Reading a minibinder's interface with a sigma-70 factor

The surface in question is mostly helical, with hydrophobic side chains lying among charged ones. It belongs to an RNA polymerase sigma-70 factor from a Chitinophagaceae bacterium, and our binder is a 64-residue miniprotein. Every structure and every effect on binding here comes from computer prediction, with nothing measured in a laboratory.

Target sequence: MLSAFLPENEKLLLEQISEDNEEAFSQVFHAYKDKLYAFIYRITESKELSSDIVQDTFLKIWELRGKLFSIENFNAYLFRMAQNQAINQLRRMSRETLILMERQKENNPSSETPEEELRYKNISAYIREIVHSLPPQQKAVYTLSREQNLKQEEIARQLQISISTVQNHMTQALRTIREKLKKRLNE

Starting binder: MSFFDDDDDDDDDEEKFKLAKKLFKAIRKYRKYRKKGKSGSKIVKALKEVLKVLIEFFDVYLDP

Predicted complex (target, then binder):
Amino acid sequence: MLSAFLPENEKLLLEQISEDNEEAFSQVFHAYKDKLYAFIYRITESKELSSDIVQDTFLKIWELRGKLFSIENFNAYLFRMAQNQAINQLRRMSRETLILMERQKENNPSSETPEEELRYKNISAYIREIVHSLPPQQKAVYTLSREQNLKQEEIARQLQISISTVQNHMTQALRTIREKLKKRLNE
Amino acid sequence: MSFFDDDDDDDDDEEKFKLAKKLFKAIRKYRKYRKKGKSGSKIVKALKEVLKVLIEFFDVYLDP
């Protein structure tokens, strides 16, 4: 019943965006921002994360602006991109959580040692052991990604390997960590 | 909101959505407990939940 977007009007805005028209971009942003935010919030249940993901999504839309007018269903494309950005954020948060587990000793160097904290330390030590056992290039890729939050392009540049090689190393490292953690947690 | 979900019905997408929500919740809970200085028992329990969901997440969403 209510049509927020006429197909031809939206395509005109997308063509203008492909020509670096910032006002056309602002119109598309405002037409979608609240709907996108509500969708993402259902996943994150966090105002801050949802706002960040919406912003990152529209930054990515601007980066890809030269290709937008050729997309058959921009609404579906936009929401899939936002979902992918949410997954990327979740992947980042997961890596940061693993880092926190490895650095438990540094956060509490002389605190109390309840039995529950000893169990937590044992998990952290196990993950460190897994990472230490990785092949050198896999360990380097994992460490740069986790410790320095470098994007794959920067990791590839520092290690002087292709982006696809970085992706393969990261995939293999995560597979090893996953399999060993799964075995440990199923005991 | 739901109108675009109707056009892309996929059982894997629903499972992935539910899993992502579960992992977000588990990580936020763990980080909140660490920041507030909750008991070690509560922190370890929250961490074990993160690890369980994370392993399942790796199986579904593993991507460099």

Each candidate carries replacements made in the parent, the best design so far, and is compared with it. Replacements always refer to the binder.

Should we expect L23M, F58L and Y61N to boost binding? They lie in the first helix, second helix and tail of a design whose placement on the target is uncertain.

Prediction: No, expect little change, so the parent stays. Met23 lies against target Leu90 and Leu58 against target Arg178, apparently to little benefit, while Asn61 finds no steady partner.

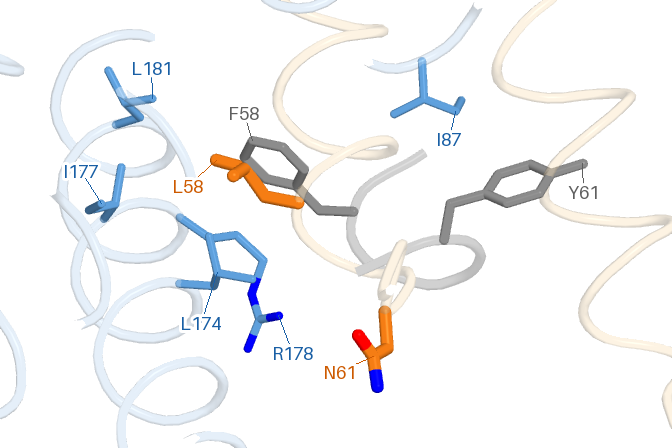
F58L and Y61N near target Ile87, Leu174 and Arg178, with old side chains gray, new ones orange and target residues blue. Dashes in these pictures mark polar contacts in a single prediction; the text counts only contacts that most of the models share.

Do R28F in the first helix and G40R, K45R and F58E in the second reduce the binder's hold? We still have no reliable contacts to go on.

Prediction: No, the hold becomes firmer, and this becomes the parent. Phe28 meets target Ser46 and Met93, Arg40 reaches target Asn108, and Glu58 forms a salt bridge with target Arg91. Arg45 has no steady contact. Burying a ring and pairing charges could both help.

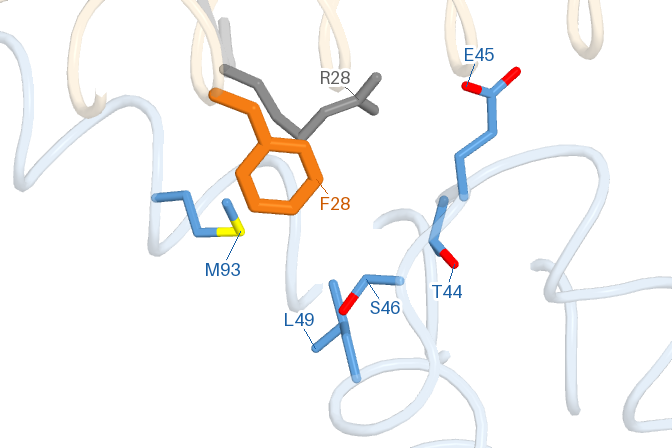
R28F beside target Ser46, Leu49 and Met93.

What would I43F, F57H and E58M do to binding strength? In the second helix, Ile43 grazes target Gln104, Phe57 covers target Ile87 and Leu90, and Glu58 pairs with target Arg91.

Prediction: Probably weaken it, so we keep the parent. No reliable pose remains. Histidine is more polar than phenylalanine and methionine cannot form a salt bridge, so either may contribute.

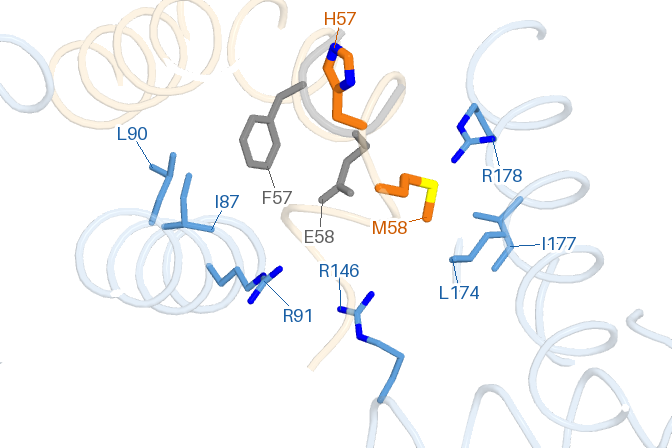
E58M and F57H near target Ile87, Leu90 and Arg91.

Do F17I and F24L do anything to binding at all? On the first helix, Phe17 touches target Phe39 and Ile43, while Phe24 nestles among target Ile43, Thr44, Leu49, Leu90 and Met93.

Prediction: Yes, they weaken it greatly, and both are dropped. The binder's placement becomes uncertain. Smaller aliphatic side chains probably leave this hydrophobic patch underfilled.

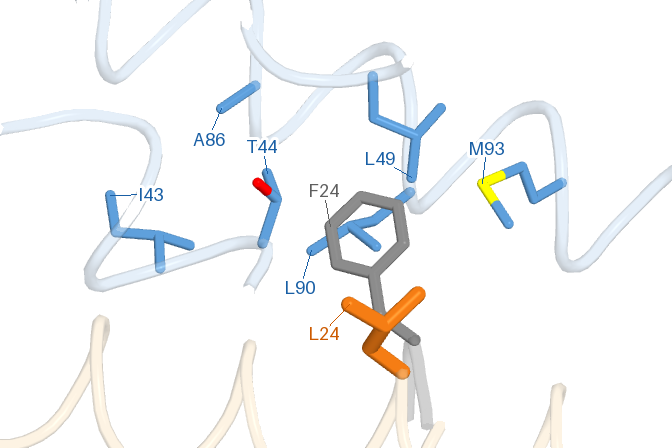
F24L among target Ile43, Leu49, Leu90 and Met93.

Suppose we introduce Y61Q and L62F in the tail, where Tyr61 hydrogen-bonds to target Gln83 and rests on target Ile87, and Leu62 touches target Leu174. What happens?

Prediction: Binding stays put, as does the parent. Neither new residue keeps a steady contact, though binder Leu51 gains target Leu98. The tail's contacts seem dispensable.

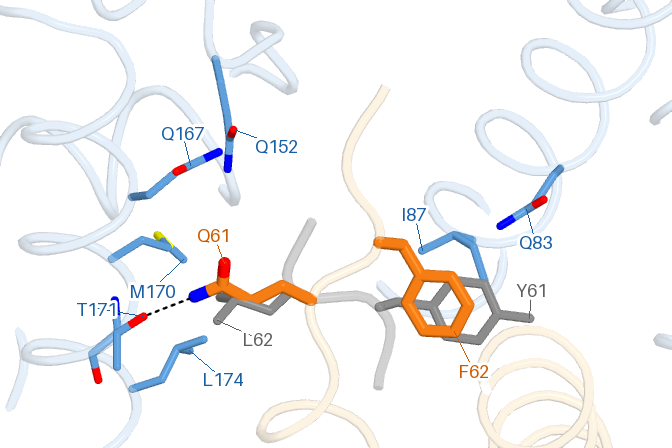
L62F and Y61Q near target Gln83, Ile87 and Leu174, with the old binder laid onto the new pose.

Do R40N, V44E and L62V favour or disfavour binding? Arg40 touches target Asn108, Val44 skims target Glu112 and Glu116, and Leu62 meets target Leu174.

Prediction: They do neither, and we keep the parent. Asn40 only brushes the target, and Val62 has no steady partner. Glu44 contacts target Tyr120 but sits near target Glu116, so repulsion may cancel any gain.

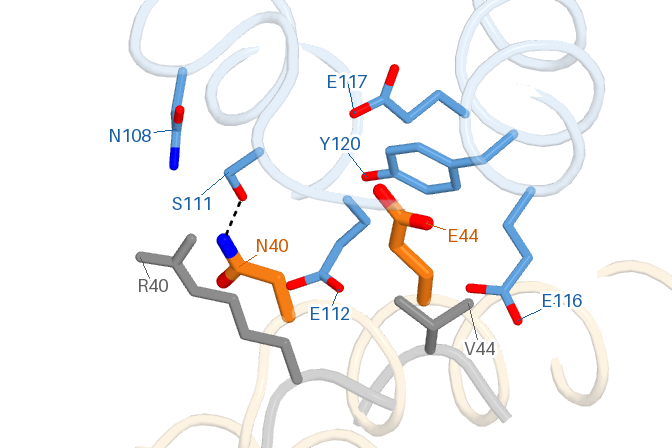
R40N and V44E near target Asn108, Glu116 and Tyr120.

Should we expect a boost from I43L, E56D and L62V? Ile43 skims target Gln104, Glu56 in the second helix has no steady partner, and Leu62 touches target Leu174.

Prediction: Yes, a boost is likely, and all three carry forward. Their contacts hardly change, so they do not explain it. Binder Leu51 newly reaches target Leu185, perhaps reflecting a better-seated helix.

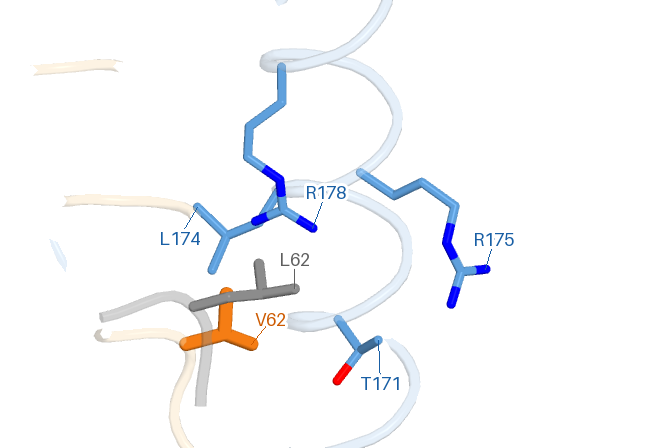
L62V beside target Leu174 and Arg178.

Does F28Y loosen the hold? Phe28 currently sits against target Ser46 and Met93.

Prediction: No, the hold becomes firmer, giving a new parent. Tyr28 keeps Met93, packs against target Thr44 and hydrogen-bonds to its backbone. Elsewhere, binder Ile55 gains target Arg178, while binder Asp59 loses its salt bridge to target Lys182. This lone replacement earns the credit, probably because its hydroxyl adds a polar anchor without sacrificing the ring.

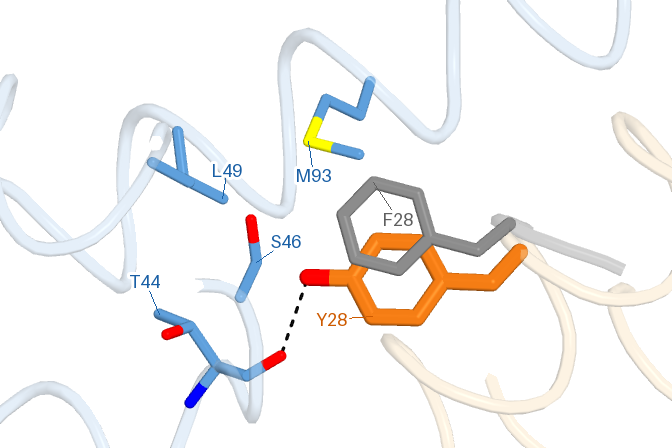
F28Y beside target Thr44 and Met93.

What would you expect from M1S, D6E and K48L? Met1 and Asp6 have no steady contacts, while Lys48, in the second helix, pairs with target Glu116 and leans on target Tyr120.

Prediction: Probably nothing, so the parent stands. The pose shifts, bringing Leu48 against target Arg178, Leu181 and Lys182, while binder Leu51 loses target Ile123 and Leu185. One set of contacts seems to be traded for another.

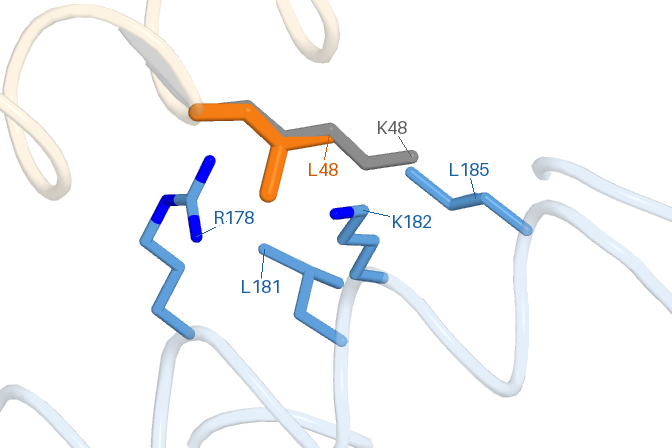
K48L near target Arg178, Leu181 and Lys182, with the old binder laid onto the new pose.

Do F4I, R34V and L47A affect binding at all? In the first helix, Phe4 touches target Phe39, and Arg34 lies along target Leu100 and Gln104, hydrogen-bonding to the Leu100 backbone. In the second, Leu47 contacts target Met101 and Tyr120.

Prediction: Yes, they strengthen it, and we adopt them. Ile4 loses contact, Val34 keeps both neighbours without the hydrogen bond, and Ala47 keeps Met101. Binder Tyr30 gains Leu100, and binder Val50 and Leu51 gain Met101. Smaller side chains may let the helices settle closer.

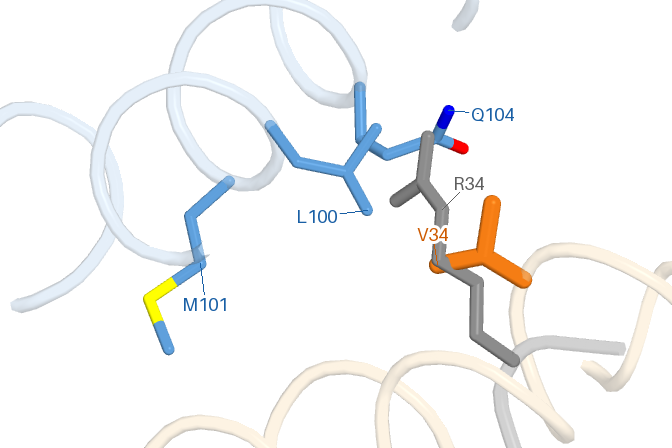
R34V beside target Leu100 and Gln104.

Now introduce V44Y and D59E in the second helix, where Val44 touches target Glu117 and Asp59 pairs with target Arg178. What happens to binding?

Prediction: Binding increases, and this candidate becomes the parent. Glu59 preserves the salt bridge, while Tyr44 spreads across target Arg119, Tyr120 and Ile123. Binder Tyr30 also gains a hydrogen bond to Tyr120. The ring's broader coverage is a plausible cause, though it is not tested alone.

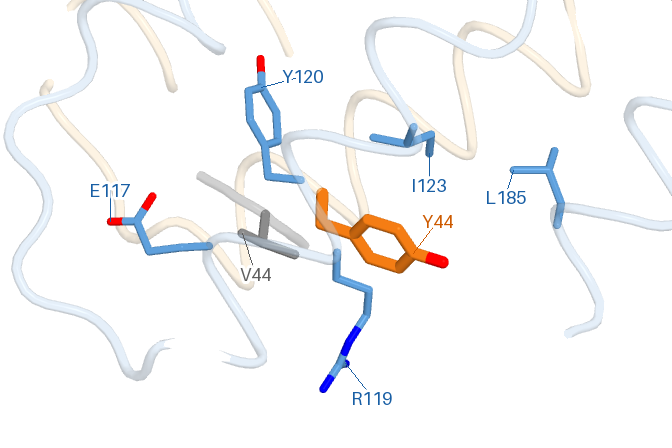
V44Y against target Arg119, Tyr120 and Ile123.

Do S2N, D6E and Y28F favour binding or disfavour it? Ser2 and Asp6 lack steady partners, and Tyr28 hydrogen-bonds to the backbone of target Thr44.

Prediction: They do neither, leaving the parent in place. Asn2 grazes the target's N-terminus. Phe28 gives up the hydrogen bond, but Glu6 forms a salt bridge with target Arg42, which may compensate.

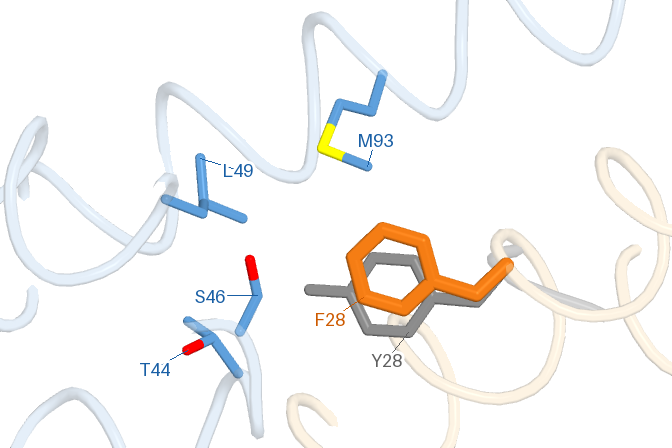
Y28F near target Thr44, Ser46 and Met93.

Should F24L, Y30E, E58Q and E59Q boost binding? Phe24 fills the patch around target Leu49. Tyr30 lies over target Thr97, Leu100 and Met101 and bonds to target Tyr120. Glu58 pairs with target Arg91 and Arg146, and Glu59 with target Arg178.

Prediction: No, expect a steep decline, so all are discarded. No dependable pose survives. Two rings and two negative charges disappear together, and we cannot apportion the blame.

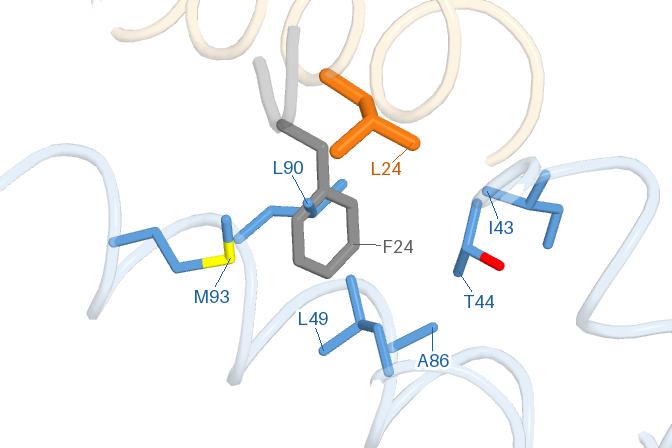
F24L near target Ile43, Leu49 and Met93.

Do L23Y, Y28F and S41K reduce the hold? Leu23 touches target Leu90, Tyr28 bonds to target Thr44, and Ser41, early in the second helix, skims target Glu116.

Prediction: Yes, the hold is reduced, and the parent stays. Tyr23 adds a hydrogen bond to target Ser94, but Phe28 loses its own and Lys41 finds no partner. Binder Tyr30 and Leu43 also lose interactions with target Tyr120, so the larger ring at 23 may disturb the fit.

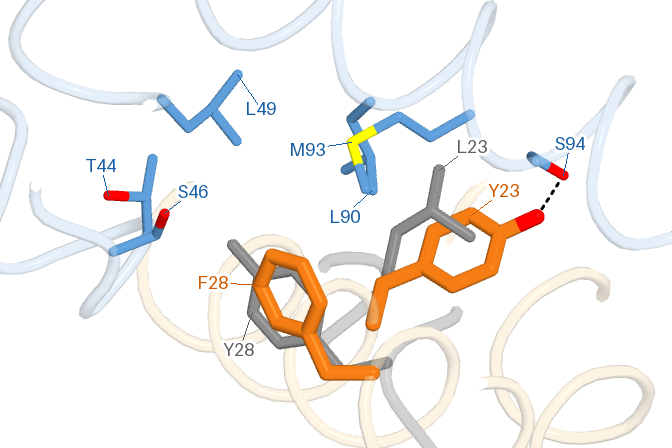
Y28F and L23Y near target Thr44, Leu90 and Ser94.

What might K21M, E58D and D63E do to binding strength? Lys21, in the first helix, touches target Ile43 and pairs with target Glu45. Glu58 bridges target Arg91 and Arg146, and Asp63 in the tail also pairs with Arg91.

Prediction: Probably weaken it, so none is kept. Met21 retains Ile43, but all these salt bridges go, although binder Lys25 picks up Glu45. Asp58 keeps the charge yet makes no steady contact, suggesting that reach matters too.

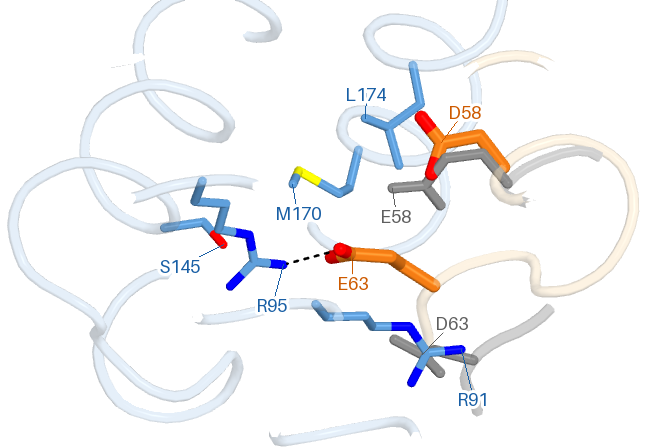
D63E and E58D near target Arg91, with the old binder laid onto the new pose.

Do S41K and I55A do anything to binding? Ser41 grazes target Glu116, and Ile55, in the second helix, rests on target Arg178 and Leu181.

Prediction: Not really, and the parent is retained. Lys41 still only grazes Glu116, and Ala55 keeps just Arg178. New salt bridges, from binder Lys25 to target Glu45 and binder Asp56 to target Lys182, may offset the lost packing.

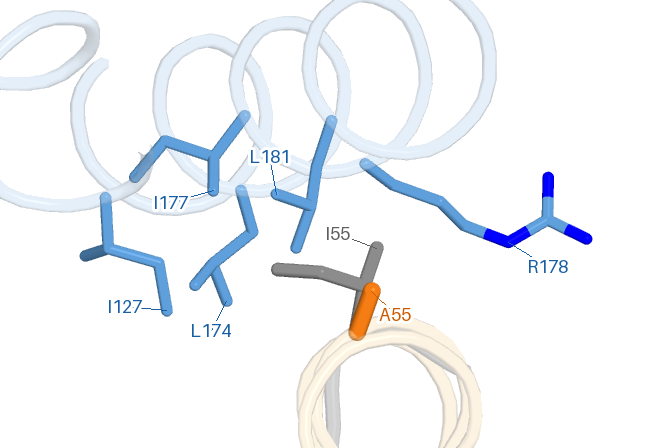
I55A near target Arg178 and Leu181.

What happens if we introduce K48L alone? In this parent, Lys48 lies along target Ile123 and Leu185 and hydrogen-bonds to the Leu185 backbone.

Prediction: Binding decreases, so lysine stays. Leu48 keeps only its packing with Leu185, and binder Leu51 loses target Met101 and Leu181. Lysine's reach and polar tip seem useful in this arrangement, whereas the earlier candidate with Leu48 had a different parent and shifted its pose.

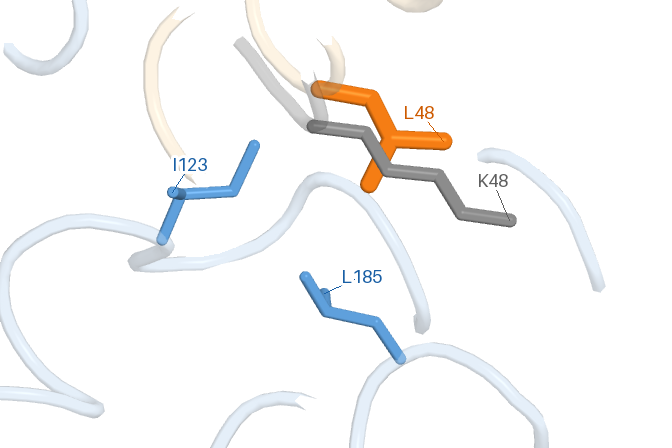
K48L beside target Ile123 and Leu185.

Do L23M, R31Y, S39E and D56I favour or disfavour binding? Leu23 touches target Leu90. Arg31, in the first helix, pairs with target Glu96 and hydrogen-bonds to target Thr97 and the Met93 backbone. Ser39, between the helices, skims target Glu112, and Asp56 has no steady partner.

Prediction: They strongly disfavour it and are dropped. The pose is no longer reliable. Losing arginine's polar network is a reasonable suspect, as is putting a negative charge near Glu112.

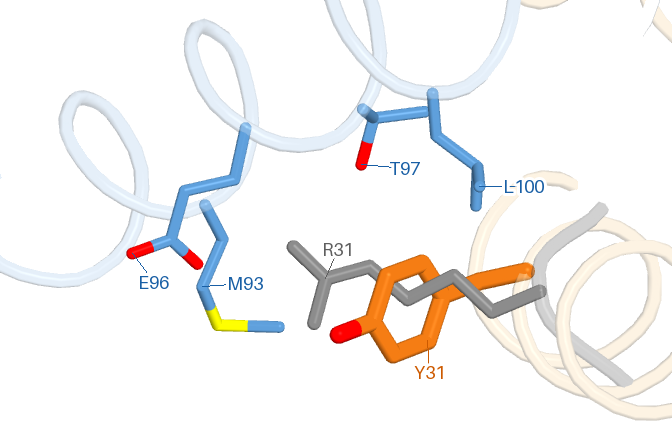
R31Y near target Met93, Glu96 and Thr97, with the variant laid onto the earlier design's pose.

The best design overall is the candidate that added V44Y and D59E. It is predicted to bind far better than the start, with a confidently modelled interface.

Final binder: MSFIDDDDDDDDDEEKFKLAKKLFKAIYKYRKYVKKGKSRSKLYRAAKEVLKVLIDFEEVYVDP

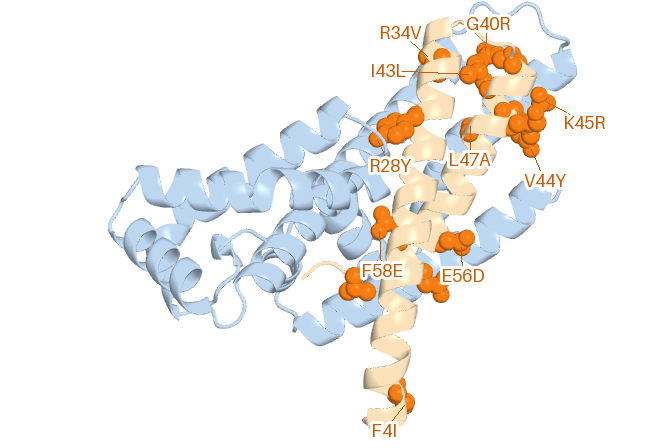
The final complex, with the target pale blue, the binder pale orange and side chains that differ from the start as orange spheres.

So what does this target want? On the binder's first helix, the predictions favour aromatic rings: Phe17 and Phe24 over the patch around target Ile43, Tyr28 bonding to the target Thr44 backbone, and Tyr30 beside target Met101 and Tyr120. Binder Arg31 supplies a positive partner for target Glu96.

Further along, they favour compact side chains at binder positions 34 and 47, Tyr44 against target Tyr120, and Lys48 and Leu51 reaching target Ile123 and Leu185. Binder Phe57 covers target Ile87 and Leu90, while glutamates at 58 and 59 meet target Arg91, Arg146 and Arg178. Binder positions 61 and 62 appear tolerant.

The predictions argue against leucine at 48 in the final pose. They also caution against shrinking the rings at 17 and 24, removing Arg31, or shortening or neutralising Glu58, though those warnings come from replacements made in groups.